# A nanobody interface with a Burkholderiaceae DUF4433 protein

The starting design is a 121-residue nanobody modelled against a DUF4433 domain-containing protein from Burkholderiaceae.

Target: MNNQPDYVWHYTVGTPLAAIARAGRLVPAAALMREPHLGKQEILWFSRNQQWDPSASKDDGLGQARHTLTRGALHTRFGLYRFGLSALDVRLVPWPTVTRVAEIDVPEAMTMVANGLRCGAAPTDWLGTLMPIPLSDLRFEAWTGVIWARADLNEIAAQLA

Starting design: DVQLVESGGGLVQAGGSLRLSCAASGFTFSSYRMYWGRQAPGKGREWVSFIDGRSRKTAYASSVKGRFTISRDNAKNTLYLQMNNLKPEDTALYYCAKLDMRVFRRNTLSWGQGTQVTVSS

Folding the sequences together gives this model.
């Protein structure tokens, strides 16, 4: 029986795992444009949802055929993974407070909520941090198609590389 | 569904002016930060200016500050770029874009097709 604290989860796919393993940490996503003056503080996201957070999915298709991939489709195409951090970790900032820390304007924050709700996510599940998190502070799990199971990041990243 | 259609480009002599427009549809225009970007031949796409939705906060690349003015008309779903004192180095394909910020996802820009601006010396 596991006596660990409750976790919040950074959900991801297989694509970034080799880079994460090399870096030894999770980092906030880079800004979209190269100009620093556009650099709002990037957030490293976590979720209270213990099964899947639809906010972490990907879109597929073009134009009117565009749609959000299901968990099953993500798993089949990319592999599905998560990094767990203690829910009591002091670096975590819950929604909506994280938007103030990251200097996200109210209209932008409302758009983020609307997009999350559209895909079935709940803002009460969202937390974030502006700090990189070392892998030593994180639990790593892989989705098997049925359950989440503890996994070895380096082994998985090597297989995907 | 989302459409961004730029217009107002053309050929202009150095020192001249142009006003670009971007007609937006398929989303709640007033809720999104909007960008102008440009791509000169043989170079990567670079940002030019942005304007926030309801707060109307603006910013400009240093190369255009004082010469270009971004504005928006939320009632007409239209974004504008007033370009004054144009220089040959302003020659580029100009694009408008919608910023889409999402939890857990990389922030993305949805770009229009662009309108060509050519500044002759």
């Amino acid at each position: 029986m596991n006596n660990q604290p409750d976790y919040v989860w950074h959900y991801t796919v297989g694509t970034p795992l080799a880079a994460i393993a090399r870096a030894g940490r999770l980092v906030p996503a880079a800004a979209l444009m190269r100009e620093p003056h556009l650099g709002k503080q990037e957030i490293l996201w976590f979720s209270r949802n213990q099964q899947w957070d639809p906010s972490a999915s990907k879109d597929d298709g073009l134009g009117q055929a565009r749609h959000t991939l299901t968990r099953g489709a993500l798993h089949t195409r990319f592999g599905l993974y998560r990094f767990g951090l203690s829910a009591l970790d002091v670096r975590l900032v819950p929604w909506p407070t994280v938007t103030r820390v990251a200097e996200i304007d109210v209209p932008e924050a409302m758009t983020m909520v609307a997009n999350g709700l559209r895909c079935g996510a709940a803002p009460t599940d969202w937390l974030g941090t502006l700090m990189p998190i070392p892998l030593s502070d994180l639990r790593f799990e892989a989705w098997t198609g049925v359950i989440w199971a503890r996994a070895d990041l380096n082994e998985i990243a090597a297989q995907l590389a | 569904d989302v459409q961004l259609v730029e217009s107002g480009g053309g050929l202009v002599q150095a020192g001249g002016s142009l006003r670009l427009s971007c007609a937006a549809s398929g989303f709640t225009f007033s809720s999104y930060r909007m960008y102008w970007g440009r791509q000169a031949p043989g170079k990567g796409r670079e940002w030019v200016s942005f304007i926030d939705g309801r707060s109307r906060k603006t910013a400009y690349a240093s190369s255009v500050k004082g010469r270009f003015t971004i504005s928006r008309d939320n009632a007409k779903n239209t974004l504008y770029l007033q370009m004054n004192n144009l220089k040959p180095e302003d020659t580029a394909l100009y694009y408008c874009a919608k910023l889409d910020m999402r939890v857990f996802r990389r922030n993305t820009l949805s770009w229009g097709q662009g309108t060509q601006v050519t500044v002759s010396s």

Numbering runs sequentially along each chain, and residues belong to the binder unless marked as the target's. In CDR3, Val103 and Phe104 lie against target Trp45 and Ser55, while Arg102 and Arg105 pair with target Asp59. CDR1 and CDR2 meet the helix bearing target Pro107 and Thr111, and framework tryptophans cover target Met33. All structures and effects on binding are computed, not measured in a laboratory.

## CDR1, CDR2 and position 101

With S31G, the binder is predicted to rank far above the starting design. Ser31 only grazes the target, whereas the Gly31 backbone hydrogen-bonds to target Thr111, and Arg33 gains hydrogen bonds to target Gln41 and the target Glu103 backbone. Removing the side chain probably lets CDR1 settle closer. This variant becomes the current lead.

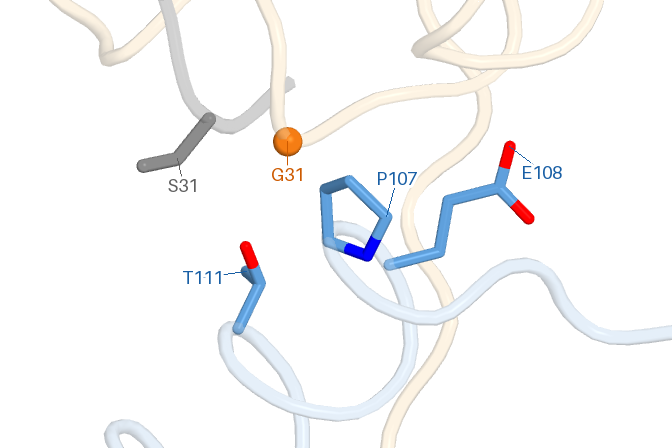
S31G beside target Pro107, Glu108 and Thr111, with the old side chain gray, the new residue orange and the target blue. Throughout, dashed lines are the polar contacts of just the one model drawn; the text counts only contacts that most of the models share.

In silico, R54S/M101R should raise affinity. Ser54 replaces a salt bridge to target Asp105 with a hydrogen bond and retains the backbone bond. Arg101 forms a salt bridge with target Glu108 but leaves target Ile104. Neither mutation can be credited alone, and both are carried forward.

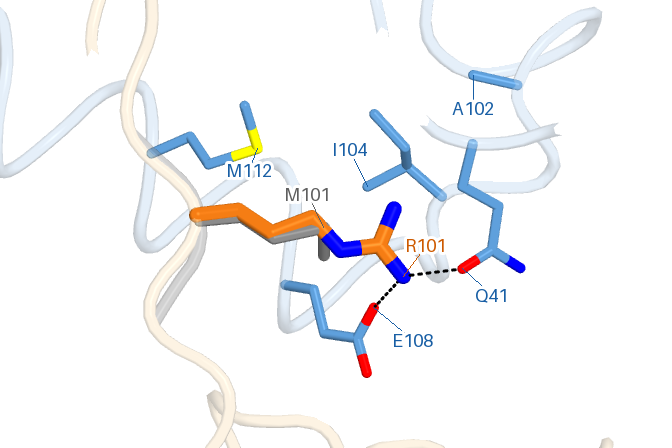
M101R among target Ile104, Glu108 and Met112.

For G53S/R101M, the prediction is that binding improves. Where glycine made little contact, Ser53 hydrogen-bonds to target Asp105 and, through its backbone, to target Glu108. The restored Met101 regains target Ile104, and Arg33 takes over the salt bridge to target Glu108, which may make a charge at 101 unnecessary. The current lead now carries S31G/G53S/R54S.

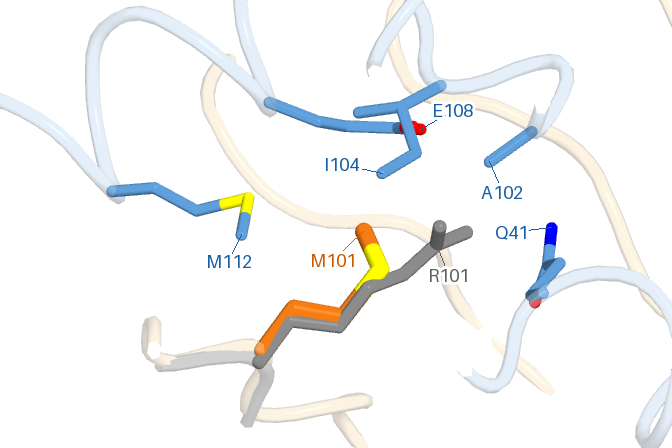
R101M among target Ile104, Glu108 and Met112.

## The tryptophan patch and the rim around target Asp105

Under V103P, predicted binding is worse. Proline still meets target Trp45 and Trp126 but exchanges target Ser55 for Met112. Arg105 loses its bond to the target Ser55 backbone and its salt bridge to target Asp59, suggesting that the rigid ring distorts CDR3.

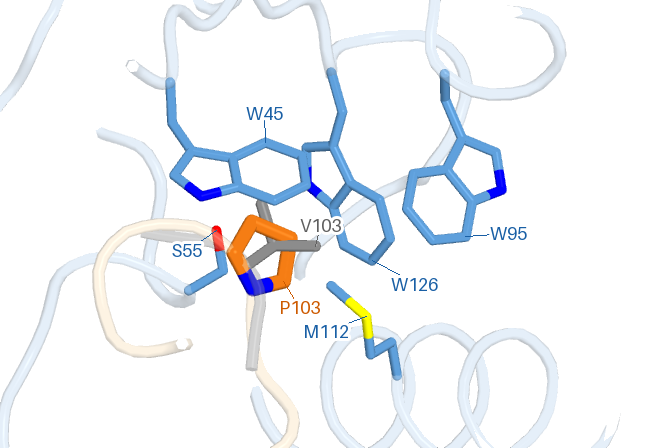
V103P beside target Trp45, Ser55, Met112 and Trp126.

As modelled, the S54T/N107P mutant looks like a large step backward. Thr54 keeps the bonds to target Asp105 and touches target Pro107, which Ser53 releases. The new proline rests on target Met33, giving up asparagine's hydrogen bond to target Glu42. Either crowding in CDR2 or that lost bond could be responsible.

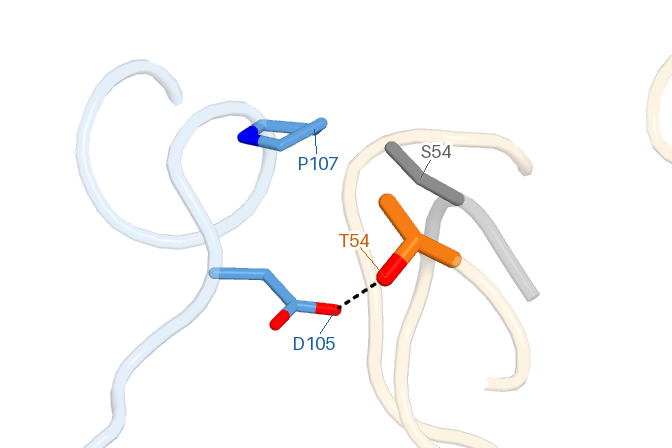
S54T beside target Asp105 and Pro107.

With S54T/V103P, the binder is expected to rank far below the current lead. Pro103 again leaves target Ser55, and this time Thr54 loses the hydrogen bonds to target Asp105. The decline exceeds that of V103P alone, so threonine's extra methyl group probably adds a cost.

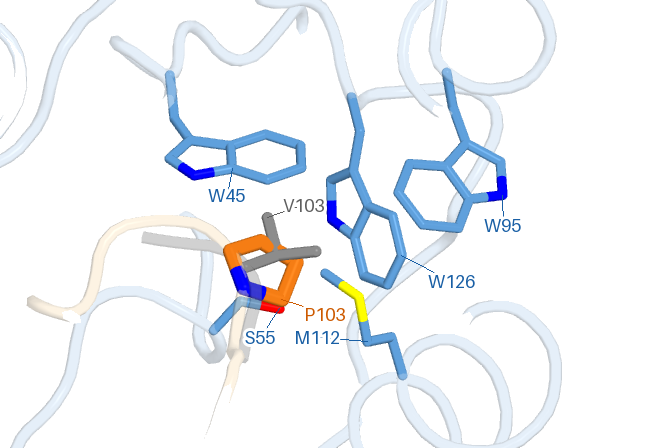
V103P, from S54T/V103P, beside target Trp45, Ser55 and Trp126.

In silico, G31L/S54D should lower affinity sharply. Leu31 lies against target Pro107 and Thr111 but lacks glycine's backbone bond. Asp54 holds no lasting contact, and Ser53 loses its bond to target Asp105. Bulk at 31 and repulsion between the aspartates are both plausible causes.

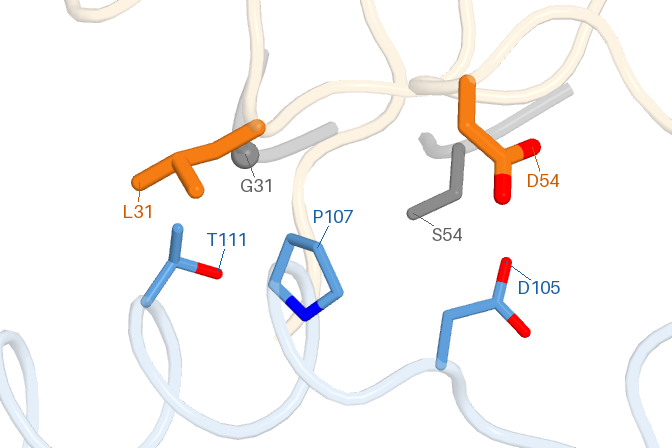
G31L/S54D beside target Asp105, Pro107 and Thr111.

For G31S/V103P, computed binding deteriorates greatly. Ser31 forfeits the backbone bond to target Thr111, while Pro103 makes the same exchange as before. The loss is larger than with proline alone, consistent with the preference for glycine in the first trial.

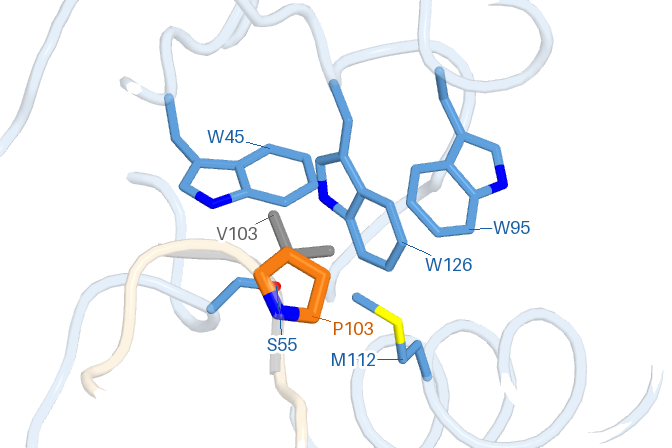
V103P, from G31S/V103P, beside target Trp45, Met112 and Trp126.

## Charged contacts and the site around Phe104

Under K57Y, modelled binding is weaker. Lys57 forms a salt bridge with target Glu103, whereas tyrosine finds no stable partner. Removing a positive charge probably also makes CDR2 a poorer match for this acidic surface, where Asp52 now lies near target Glu108.

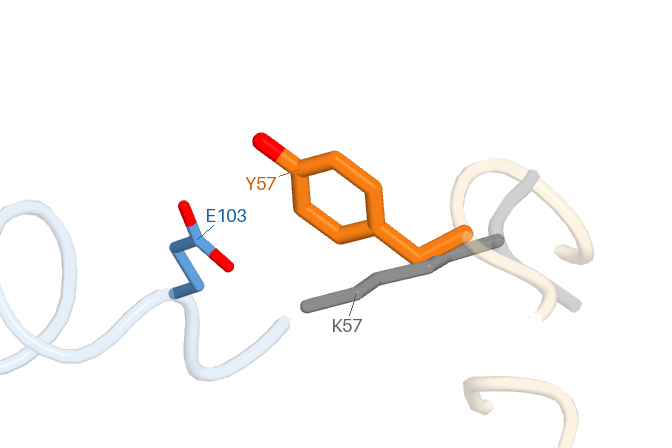
K57Y beside target Glu103.

The Y35T/F104W mutant looks like a major setback in the prediction. Thr35 loses tyrosine's contact with target Leu38. Trp104 hydrogen-bonds to the target Tyr11 backbone but leaves target Ser47 and Asp53, and the binder shifts. The indole may be too large for the site, although the shortened residue 35 could matter as much.

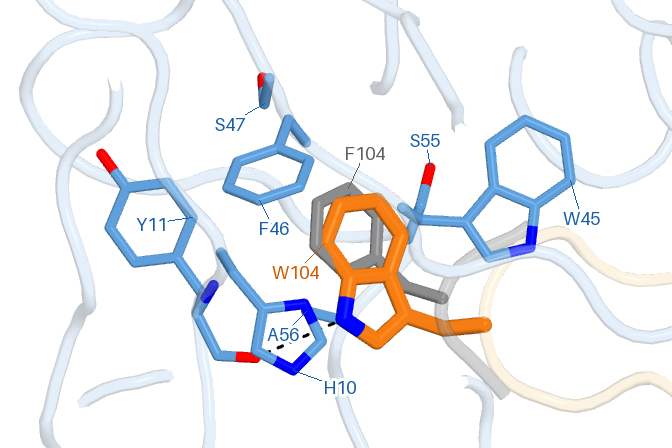
F104W among target His10, Tyr11, Trp45 and Phe46.

With G31D/R106N, the binder is predicted to fall well below the current lead. Asp31 loses the backbone bond to target Thr111, and residue 106 moves from target Ala29 to target Lys40 and Met112 as the binder repositions. The new contacts apparently fail to offset those that CDR1 and CDR2 surrender, including Ser53's bond to target Asp105.

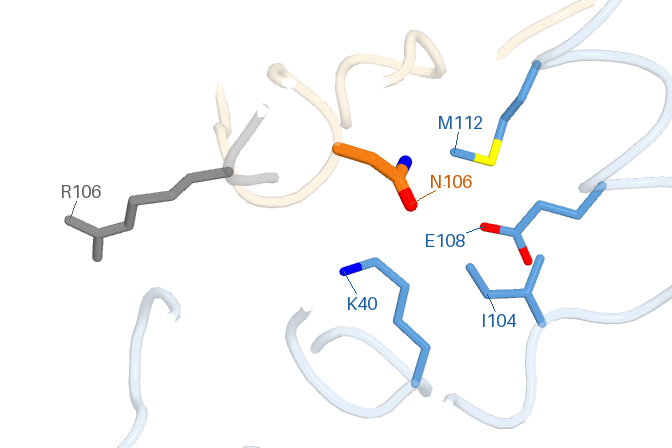
R106N near target Lys40 and Met112, with the old binder laid onto the new pose.

In silico, R33Q should reduce affinity greatly. Arg33 pairs with target Glu108 and hydrogen-bonds to the target Glu103 backbone. The variant cannot be placed reliably, so its contacts are unknown, but the shorter, neutral glutamine presumably cannot bridge these sites.

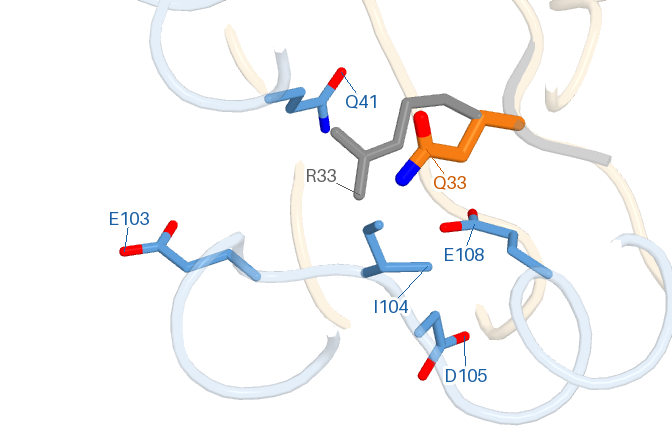
R33Q near target Glu103 and Glu108, with the variant laid onto the earlier design's pose.

## The flanks of CDR2 and CDR3

For D52S/V103I, the expectation is that binding deteriorates. Ser52 replaces a like-charge approach to target Asp105 with a hydrogen bond, and Ile103 reaches target Trp95 and Met112. Both changes appear favorable, yet Ile103 and Arg105 lose their contacts with target Ser55, and Asn107 no longer rests against target Glu42. Isoleucine may displace CDR3, though the trial does not separate the mutations.

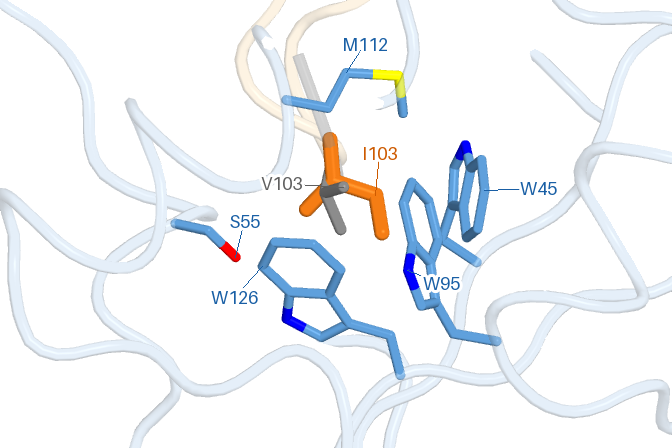
V103I among target Trp45, Trp95, Met112 and Trp126.

Under L109Y, predicted binding is worse. Leucine touches target Leu32 and Met33, whereas tyrosine retains only the former. Arg106 and Asn107 also lose packing, so the larger ring may unsettle this end of CDR3.

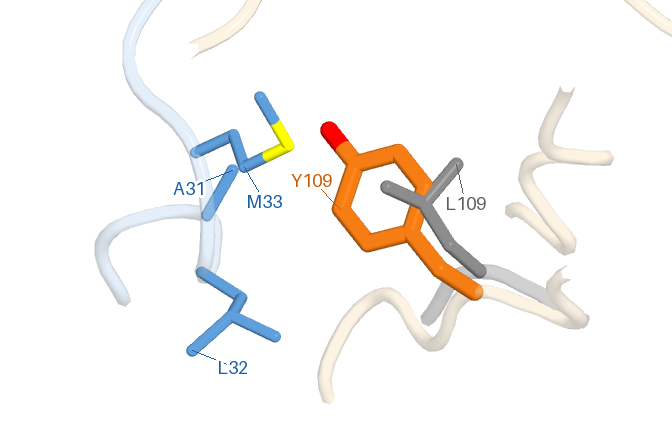
L109Y beside target Ala31, Leu32 and Met33.

As modelled, the S30G/S53R mutant looks like a large step backward. Residue 30 makes little contact in either form. Arg53 loses serine's hydrogen bonds to target Asp105 and Glu108, the binder shifts, and Gly31 loses its bond to target Thr111. Arginine is probably too bulky despite its complementary charge, although added flexibility at 30 may contribute.

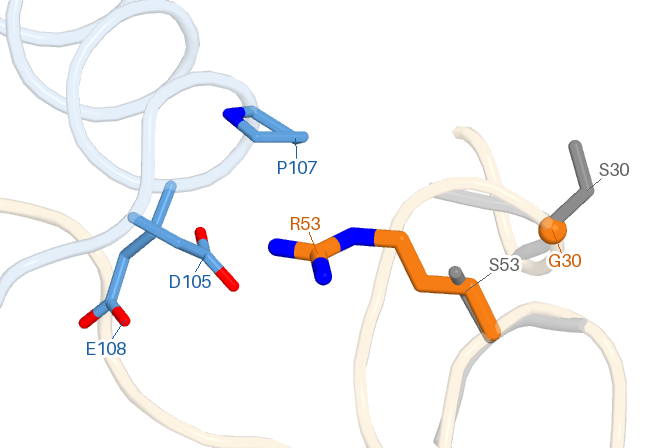
S30G/S53R near target Asp105, Pro107 and Glu108, with the old binder laid onto the new pose.

## The interface as a whole

The best design of the series carries S31G/G53S/R54S. Its interface is modelled with confidence, and its predicted binding is far better than that of the starting design.

Final design: DVQLVESGGGLVQAGGSLRLSCAASGFTFSGYRMYWGRQAPGKGREWVSFIDSSSRKTAYASSVKGRFTISRDNAKNTLYLQMNNLKPEDTALYYCAKLDMRVFRRNTLSWGQGTQVTVSS

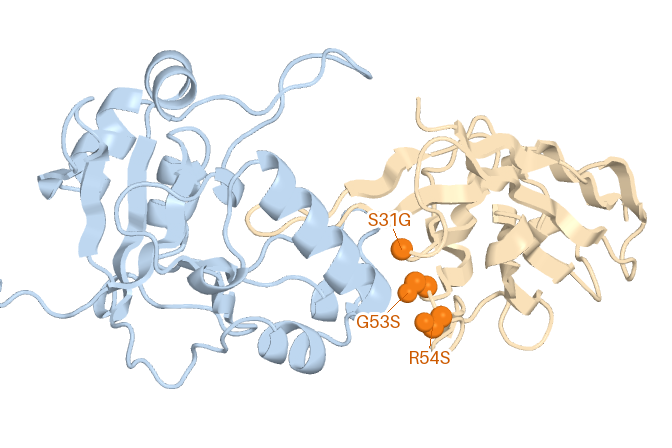
The final complex, with the target pale blue, the binder pale orange and side chains that differ from the start as orange spheres.

Along the largely acidic stretch from target Glu103 to Thr111, the predictions favor small residues where the loops come closest: glycine at 31 and hydrogen-bonding serines at 53 and 54. Positive charge is favored at Arg33 and Lys57, which reach the target's glutamates. In CDR3, the preferred design fits Met101, Val103, Phe104 and Leu109 against mostly hydrophobic surfaces, while Arg102 and Arg105 pair with target Asp59.

The predictions argue against a side chain at 31, loss of charge at 33 or 57, proline at 103 and tyrosine at 109. Less certainly, because the evidence comes from paired mutations, they also disfavor an acid at 54, proline at 107 and added bulk at 53, 54, 103 or 104.